The target is prefoldin subunit beta from Methanosphaera: MPQNIQEQLNQFQQVQQQAQSIAMQKQTLTLQINESKKALDELSKTADDQDVYKTAGPLLIKTTKTDSEADLKDSIEMLEIRQKTIEKQEKRITGKLEELQKNLQEAMSQMKQ

The starting binder is a 119-residue nanobody: EVQLQESGGGLVQAGGSLRLSCAASGRTGSLYMMGWFRQAPGKEREFVAEIHSSNDNTYYADSVKGRFTISRDNAKNTVYLQMNSLKPEDTAVYYCAALRSGPVPTAYWGQGTQVTVSS

Here is the predicted structure of the unmutated complex.
Amino acid sequence: MPQNIQEQLNQFQQVQQQAQSIAMQKQTLTLQINESKKALDELSKTADDQDVYKTAGPLLIKTTKTDSEADLKDSIEMLEIRQKTIEKQEKRITGKLEELQKNLQEAMSQMKQ
Amino acid sequence: EVQLQESGGGLVQAGGSLRLSCAASGRTGSLYMMGWFRQAPGKEREFVAEIHSSNDNTYYADSVKGRFTISRDNAKNTVYLQMNSLKPEDTAVYYCAALRSGPVPTAYWGQGTQVTVSS
């Protein structure tokens, strides 16, 4: 019995580690989306003919408001699709954790008897 | 600037296979992710698979896991999607995608390649 419980405990710990990794990825995506949306919002307040610059490594490169808005919208779209996927994975992993925790509690209860 | 060019789409019967390719050109040195998204008629664009440049870690949507494999050839700046055991619900326009690192990442999209899976 300790072997079977140890295997369930190992599985629970693996899934818990996966859940932590997913949570960190979700946090990063949320920050990137928020920063991109903030940039798009600030750009929308900029005059159409105002000089706009983007970073390219160590360089600042002149661009246009129109191109920058398109680029930001493309980035936000891709990031939000990735966020939607990570949210589904988070929901699945959380459900898996709850299932494994319940199974582990049942196994441990049976040992006490 | 980064340009992405997809190839390999087409018509295939259910149960069949296709291999998509995406060649990246231009300033590719700081791309940290390349991947595939798809959009079926009347549906939102959805994630399919991605590969990370630093460690070759791969991630898949649940609907394609076990059937699709993403890989890359760093020498050619090319990413592949091997699609096996295709189903009619895999019918979509498949888009290559890439992200350049940064707190405000820069996204690049390809023009898309049609994949049609017949019953």

The site is mostly helical. In the starting model, the target's Met78, Leu79 and Ile81 form a hydrophobic patch, covered by the nanobody's framework and its third binding loop, CDR3. Polar residues surround the patch, including the target's Arg82, which forms a salt bridge with binder Glu50. Numbering runs sequentially along each chain and follows no antibody scheme.

All structures and binding effects here are computed estimates, untested by experiment. Each variant is built on the best design so far, the baseline, and its mutations carry forward only if it is predicted to do better.

Q: Would glutamate in place of Met33, glutamine in place of Ala97 and leucine in place of Tyr108 strengthen the binder's grip?

A: No, the predicted grip is far weaker, and the variant has no reliable placement on the target. In the baseline, Met33 rests against target Arg82 and Ala97 against target Met78. Polar replacements may disturb that packing, though no single mutation can be blamed.

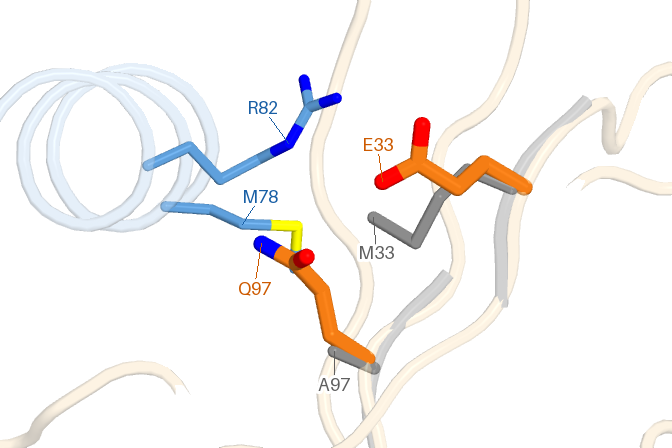
Glutamate in place of Met33 and glutamine in place of Ala97, overlaid on the earlier pose, with old side chains gray, new ones orange and target Met78 and Arg82 blue. Only one of the repeated predictions is pictured each time, with dashes for its possible hydrogen bonds; only those that persist from model to model count as bonds in the text.

Q: Were the binder to carry valine in place of Pro105, how would it fare?

A: It is predicted to match the baseline. Valine keeps proline's packing against target Gln32 and Leu79 and its backbone hydrogen bond to Ser75. Nearby CDR3 contacts with target Arg82 and Glu35 drop away at no apparent net cost.

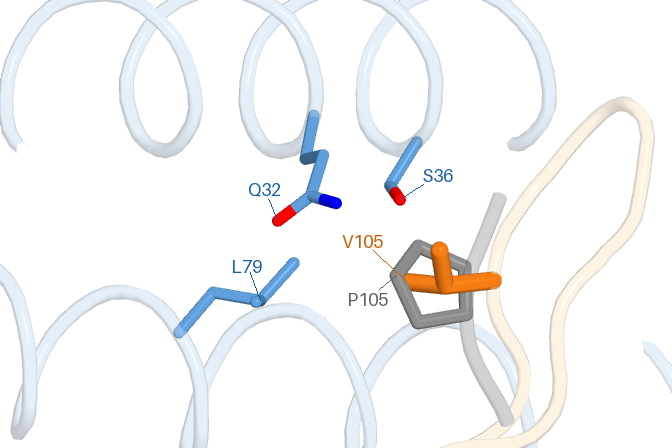
Valine in place of Pro105, beside target Gln32, Ser36 and Leu79.

Q: Do alanine in place of Gly102, leucine in place of Pro105 and threonine in place of Ala107 make the binder stickier?

A: No, it is predicted to be far less sticky, with no convincing bound arrangement. All three mutations enlarge CDR3 residues. Since Pro105 and Ala107 both hold target Ser75 through their backbones, extra bulk may crowd a close fit.

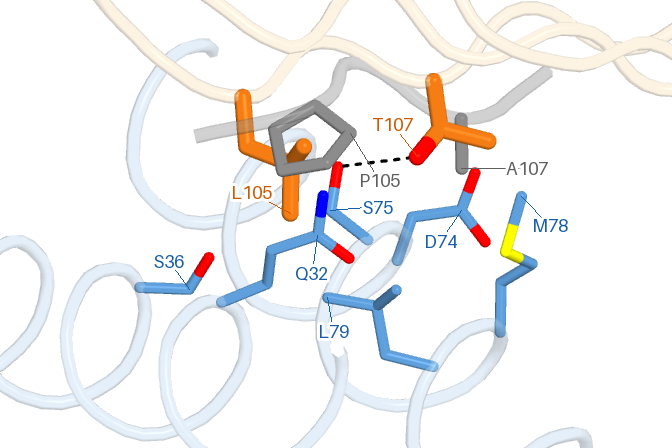
Leucine in place of Pro105 and threonine in place of Ala107, near target Gln32, Ser75, Met78 and Leu79.

Q: Does glycine in place of Ser54 strengthen the binder's hold?

A: No, modeled binding stays roughly where it was. Neither residue makes lasting contact with the target from this CDR2 position.

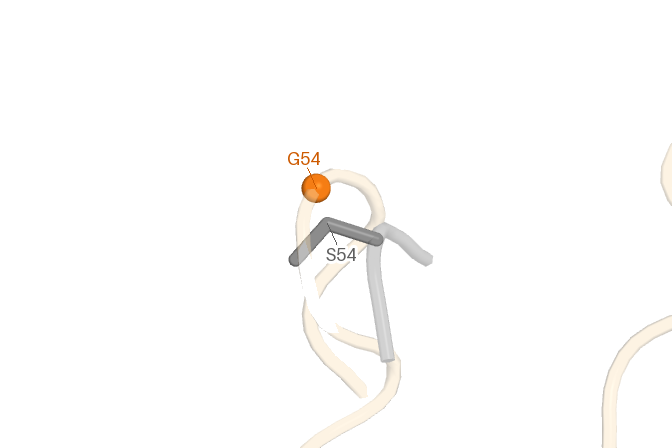
Glycine in place of Ser54, with no target residue close enough to show.

Q: Do glutamate in place of His52, tyrosine in place of Ala98 and isoleucine in place of Tyr108 improve recognition of the target?

A: No, predicted recognition worsens sharply, and no dependable complex emerges. His52 only grazes target Arg82, as the other two do Met78, so the original contacts explain little. One possibility is that a large ring at position 98 distorts the base of CDR3.

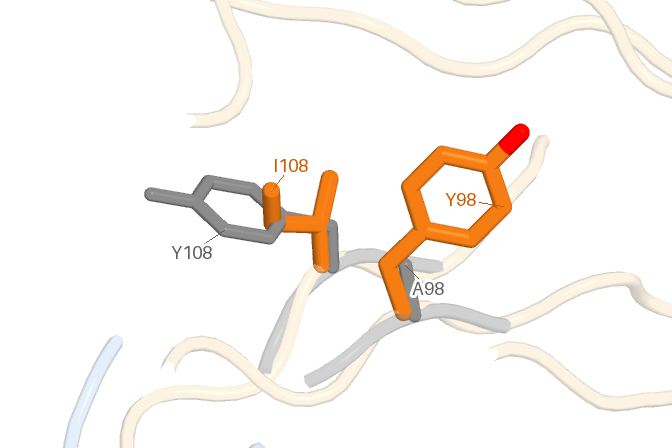
Tyrosine in place of Ala98 and isoleucine in place of Tyr108, with no target residue close enough to show.

Q: Would isoleucine in place of Val104 tighten the grip?

A: No, computed binding is about the same. Both side chains lie against target Glu35 and Ser36, and the extra carbon finds no new partner.

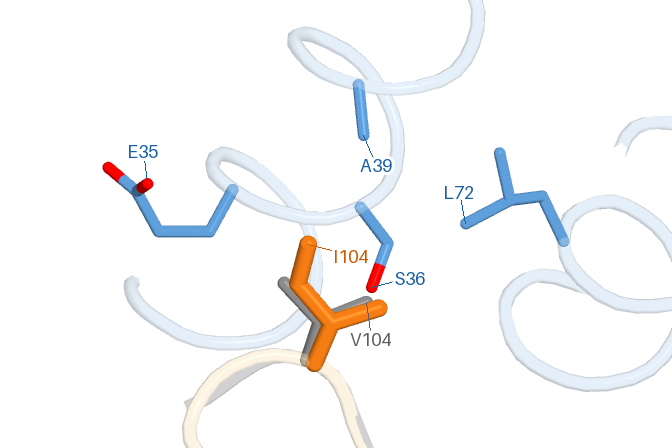
Isoleucine in place of Val104, near target Glu35, Ser36, Ala39 and Leu72.

Q: How would the binder fare with tryptophan in place of Tyr32?

A: It is expected to do worse than the baseline. Either ring at this CDR1 position only brushes target Gln32 and Arg82, so the contacts leave the decline unexplained.

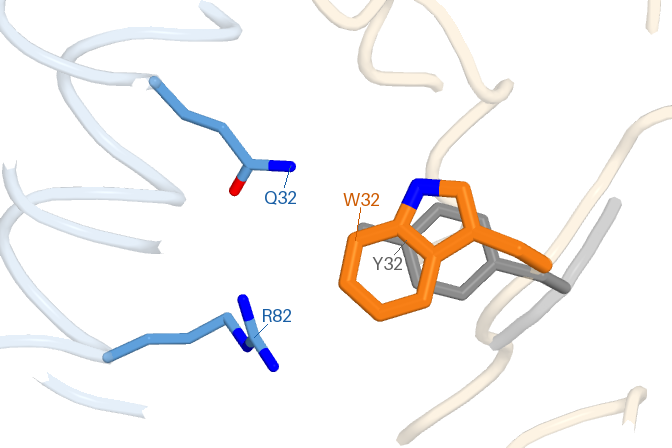
Tryptophan in place of Tyr32, beside target Gln32 and Arg82.

Q: Does threonine in place of Leu99 make the binder stickier?

A: No, it is predicted to be much less sticky and cannot be placed with confidence. Leu99 reaches from CDR3 to target Met78 and Arg82. Shorter and more polar, threonine probably leaves part of the hydrophobic patch poorly covered.

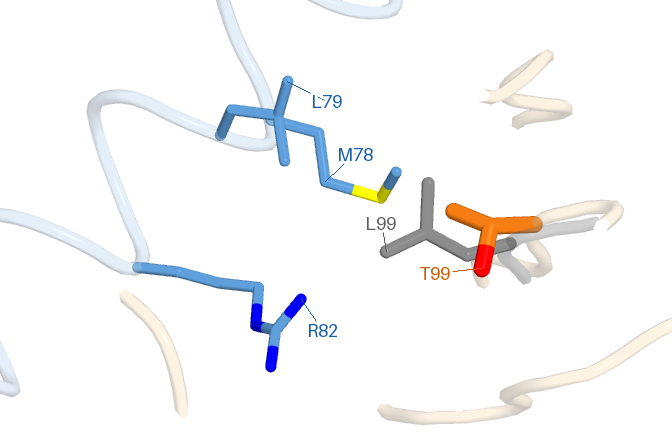
Threonine in place of Leu99, near target Met78, Leu79 and Arg82.

Q: Does glycine in place of Tyr108 strengthen the hold?

A: No, modeled binding gets weaker. Position 108 hardly meets target Met78 either way, but binder Leu99 loses its packing against target Arg82, and binder Pro105 against target Leu79. The tyrosine may help by bracing the loop.

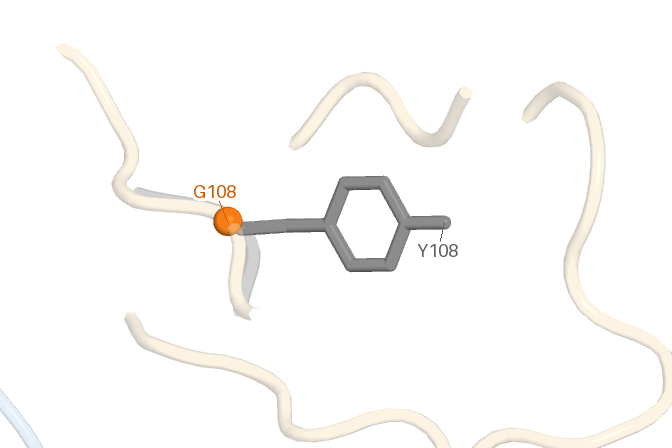
Glycine in place of Tyr108, with no target residue close enough to show.

Q: Do alanine in place of Arg100, valine in place of Pro105 and glycine in place of Ala107 improve recognition?

A: Yes, predicted recognition improves, and this variant becomes the baseline. Position 100 has no stable target contact before or after. Val105 keeps the packing against target Gln32 and Leu79 but loses the backbone hydrogen bond to Ser75. Gly107 keeps its own bond to target Ser75 while giving up alanine's packing there and on Met78.

Elsewhere, binder Leu99 gains target Leu79, and binder Val104 loses target Glu35. The loop may settle better over the hydrophobic patch, but the credit belongs to the combination.

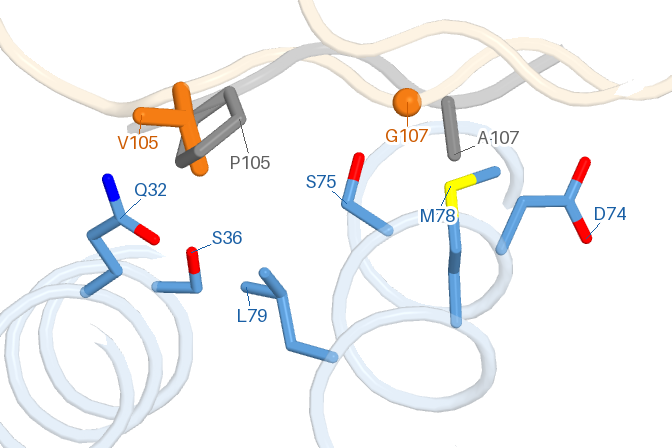
Valine in place of Pro105 and glycine in place of Ala107, near target Gln32, Ser75, Met78 and Leu79.

Q: Would aspartate in place of Tyr32, methionine in place of Val104 and isoleucine in place of Val105 strengthen the grip?

A: No, the computed grip weakens. Aspartate loses the hydrogen bond that binder Tyr32 now makes to target Gln32. Position 104 shifts from target Ser36 to Glu35, while Ile105 keeps valine's partners. Binder Arg45 gains a salt bridge to target Glu77, but binder Tyr59 leaves target Gln25, and the losses seem to outweigh the gains.

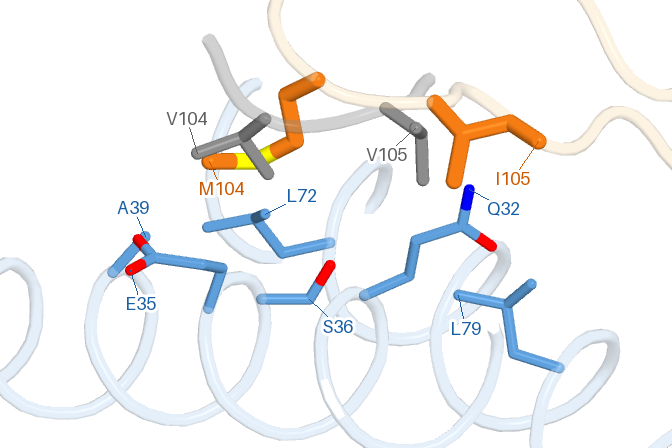
Isoleucine in place of Val105 and methionine in place of Val104, near target Gln32, Glu35, Ser36 and Leu79.

Q: Were the binder to carry histidine in place of Tyr32, lysine in place of Gly107 and tryptophan in place of Tyr108, how would it fare?

A: It is predicted to fare far worse, with no trustworthy bound structure. Tyr32 and Gly107 supply hydrogen bonds to target Gln32 and Ser75. A long lysine may not fit where the backbone comes so close, though the other mutations could also contribute.

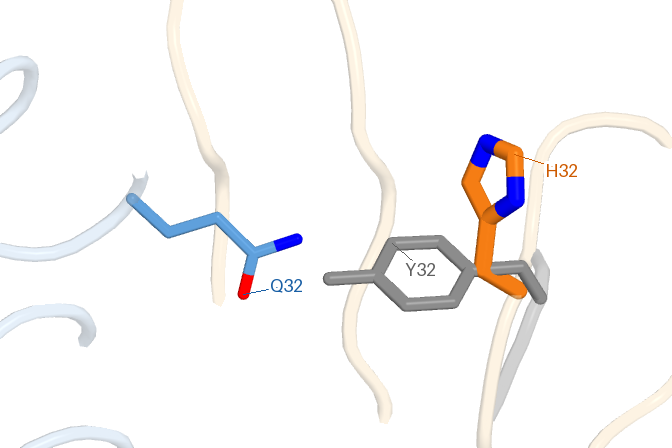
Histidine in place of Tyr32, overlaid on the earlier pose beside target Gln32.

Q: Does proline in place of Val105 make the binder stickier?

A: No, it is less sticky in the model. Proline keeps target Gln32 but loses Leu79. Since the two residues perform alike in the starting design, valine's advantage appears to depend on Ala100, Gly107 or both.

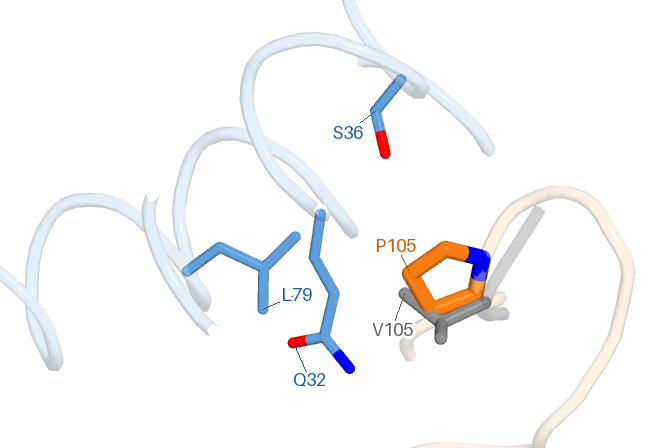
Proline in place of Val105, beside target Gln32, Ser36 and Leu79.

Q: Does arginine in place of Thr106 strengthen the hold?

A: Yes, predicted binding strengthens, and Arg106 joins the baseline. Threonine only skims target Ser75, whereas arginine lies against target Asp71 and forms a salt bridge with it. Its length and positive charge probably let it use an acidic partner beyond threonine's reach.

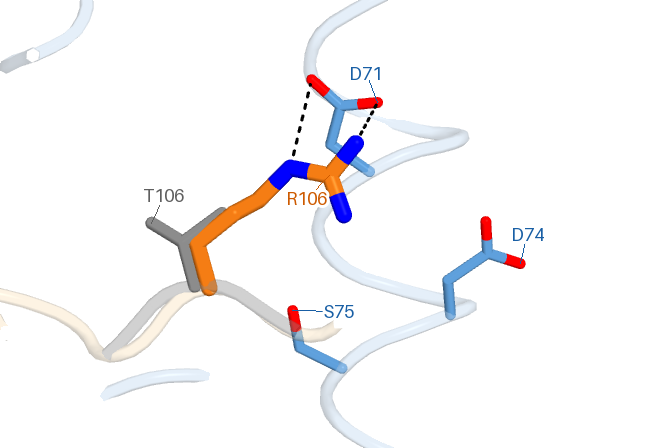
Arginine in place of Thr106, near target Asp71, Asp74 and Ser75.

Q: Do phenylalanine in place of Met33, aspartate in place of Tyr59 and asparagine in place of Arg106 improve recognition?

A: No, computed recognition is far worse. The binder loses its salt bridge to target Asp71, its packing against Gln25 and Leu79, and a backbone hydrogen bond to Gln89. Phe33 now leans on target Arg82, and hydrogen bonds to target Ser75 and Asp74 appear, but these apparently cannot compensate.

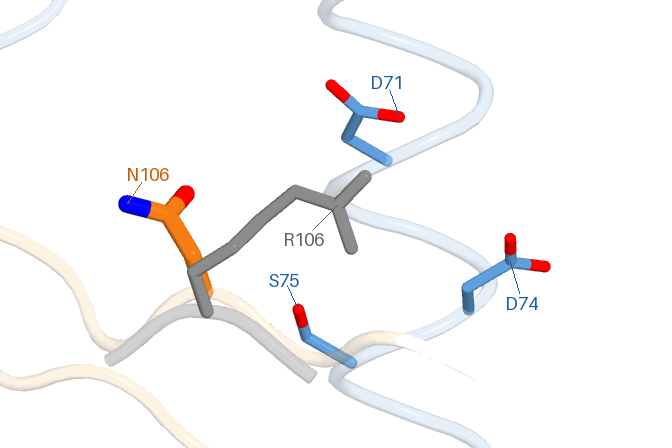
Asparagine in place of Arg106, near target Asp71, Asp74 and Ser75.

Q: Would isoleucine in place of Val104 tighten the grip of the current baseline?

A: No, predicted binding stays about level. Isoleucine keeps target Ser36 and adds Glu35, and binder Trp109 gains a hydrogen bond to the backbone of target Asp74. Added contacts do not always make a better design.

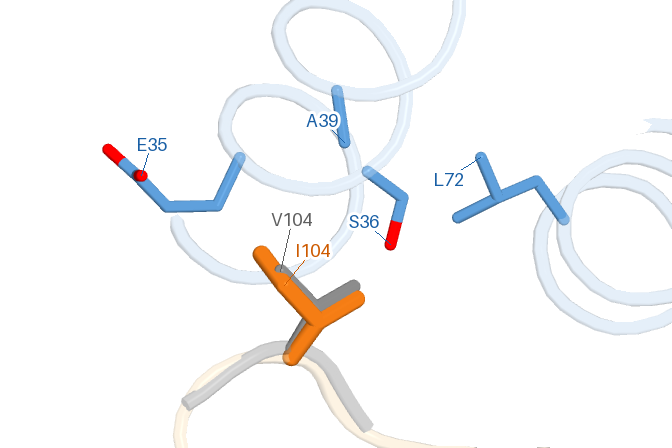
Isoleucine in place of Val104, near target Glu35, Ser36, Ala39 and Leu72.

Q: How would the binder fare with isoleucine in place of Met33?

A: It is expected to be on par with the baseline. A glancing contact with target Met78 gives way to one with Arg82. Binder Leu99 also picks up that arginine, without evident benefit.

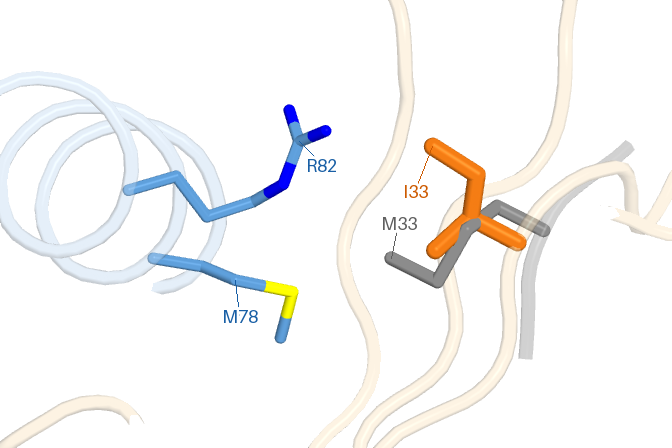
Isoleucine in place of Met33, beside target Met78 and Arg82.

Q: Does isoleucine in place of Arg106 make the binder stickier?

A: No, it is predicted to be less sticky. Isoleucine gives up the salt bridge and packing with target Asp71, while binder Val105 trades target Leu79 for a backbone hydrogen bond to Ser75. This single mutation supports the idea that arginine's charge and reach matter.

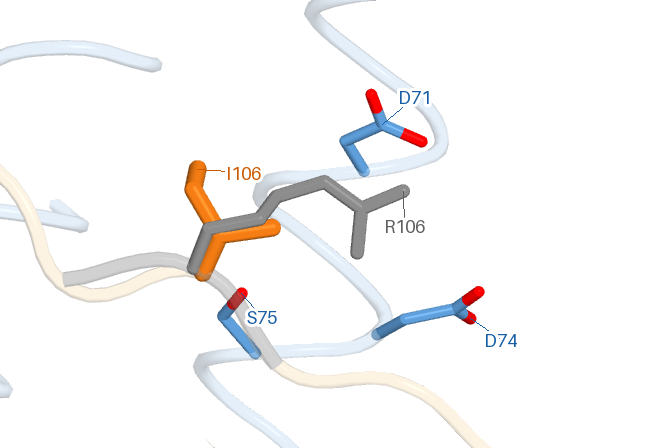
Isoleucine in place of Arg106, near target Asp71, Asp74 and Ser75.

Q: Do tyrosine in place of Glu50, glutamine in place of Tyr59 and asparagine in place of Gly107 improve recognition?

A: No, modeled recognition falls steeply, leaving no credible placement. In the baseline, these residues respectively pair with target Arg82, rest against Gln25 and hydrogen-bond to Ser75. Lost charge pairing, lost ring packing and crowding at position 107 are all plausible causes.

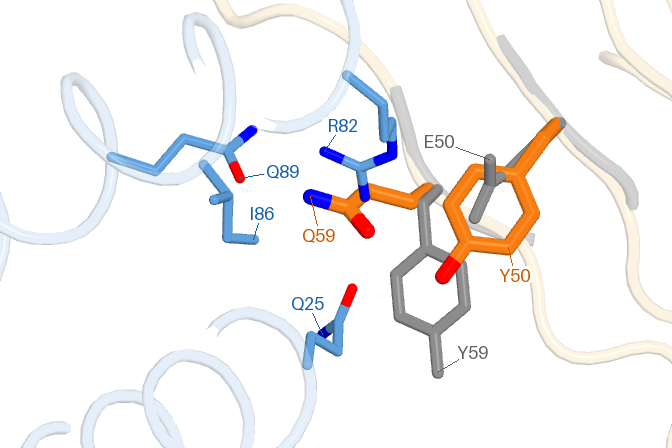
Tyrosine in place of Glu50 and glutamine in place of Tyr59, overlaid on the earlier pose near target Gln25, Arg82, Ile86 and Gln89.

The best design overall carries Ala100, Val105, Arg106 and Gly107: EVQLQESGGGLVQAGGSLRLSCAASGRTGSLYMMGWFRQAPGKEREFVAEIHSSNDNTYYADSVKGRFTISRDNAKNTVYLQMNSLKPEDTAVYYCAALASGPVVRGYWGQGTQVTVSS

It is predicted to bind far better than the start, with moderate confidence in the modeled interface.

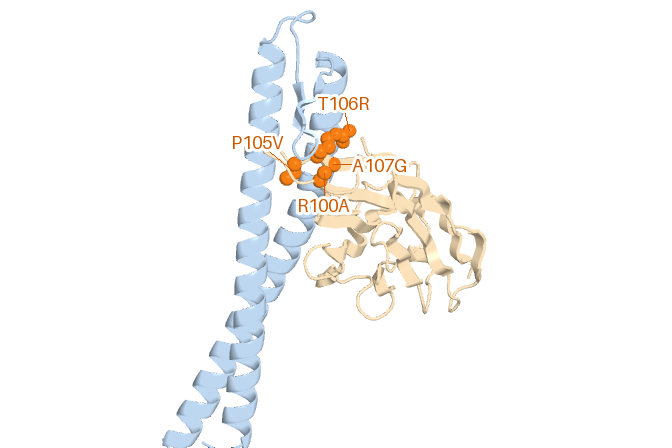
The final complex, with the target pale blue, the binder pale orange and the mutated side chains as orange spheres.

Against this target, the predictions favor hydrophobic cover for its Met78, Leu79 and Ile81. The binder supplies this with aromatic Phe37 and Trp109, small Ala97, and aliphatic Leu99 and Val105, the valine helping in the company of Ala100 and Gly107.

Around that core, they favor complementary charges. The clearest case is binder Arg106 with target Asp71. Binder Glu50, Glu44, Arg45 and Asp62 also pair with target Arg82, Lys84, Glu77 and Arg92 respectively, though none is tested alone. Tyrosine is worth keeping at binder positions 32 and 108, while positions 33 and 104 tolerate isoleucine.

The predictions argue against a short polar residue at binder position 99 and against giving up Arg106. Larger residues at position 107, where the backbone meets target Ser75, also look risky, as does replacing binder Tyr59, although both warnings rest on variants with several mutations.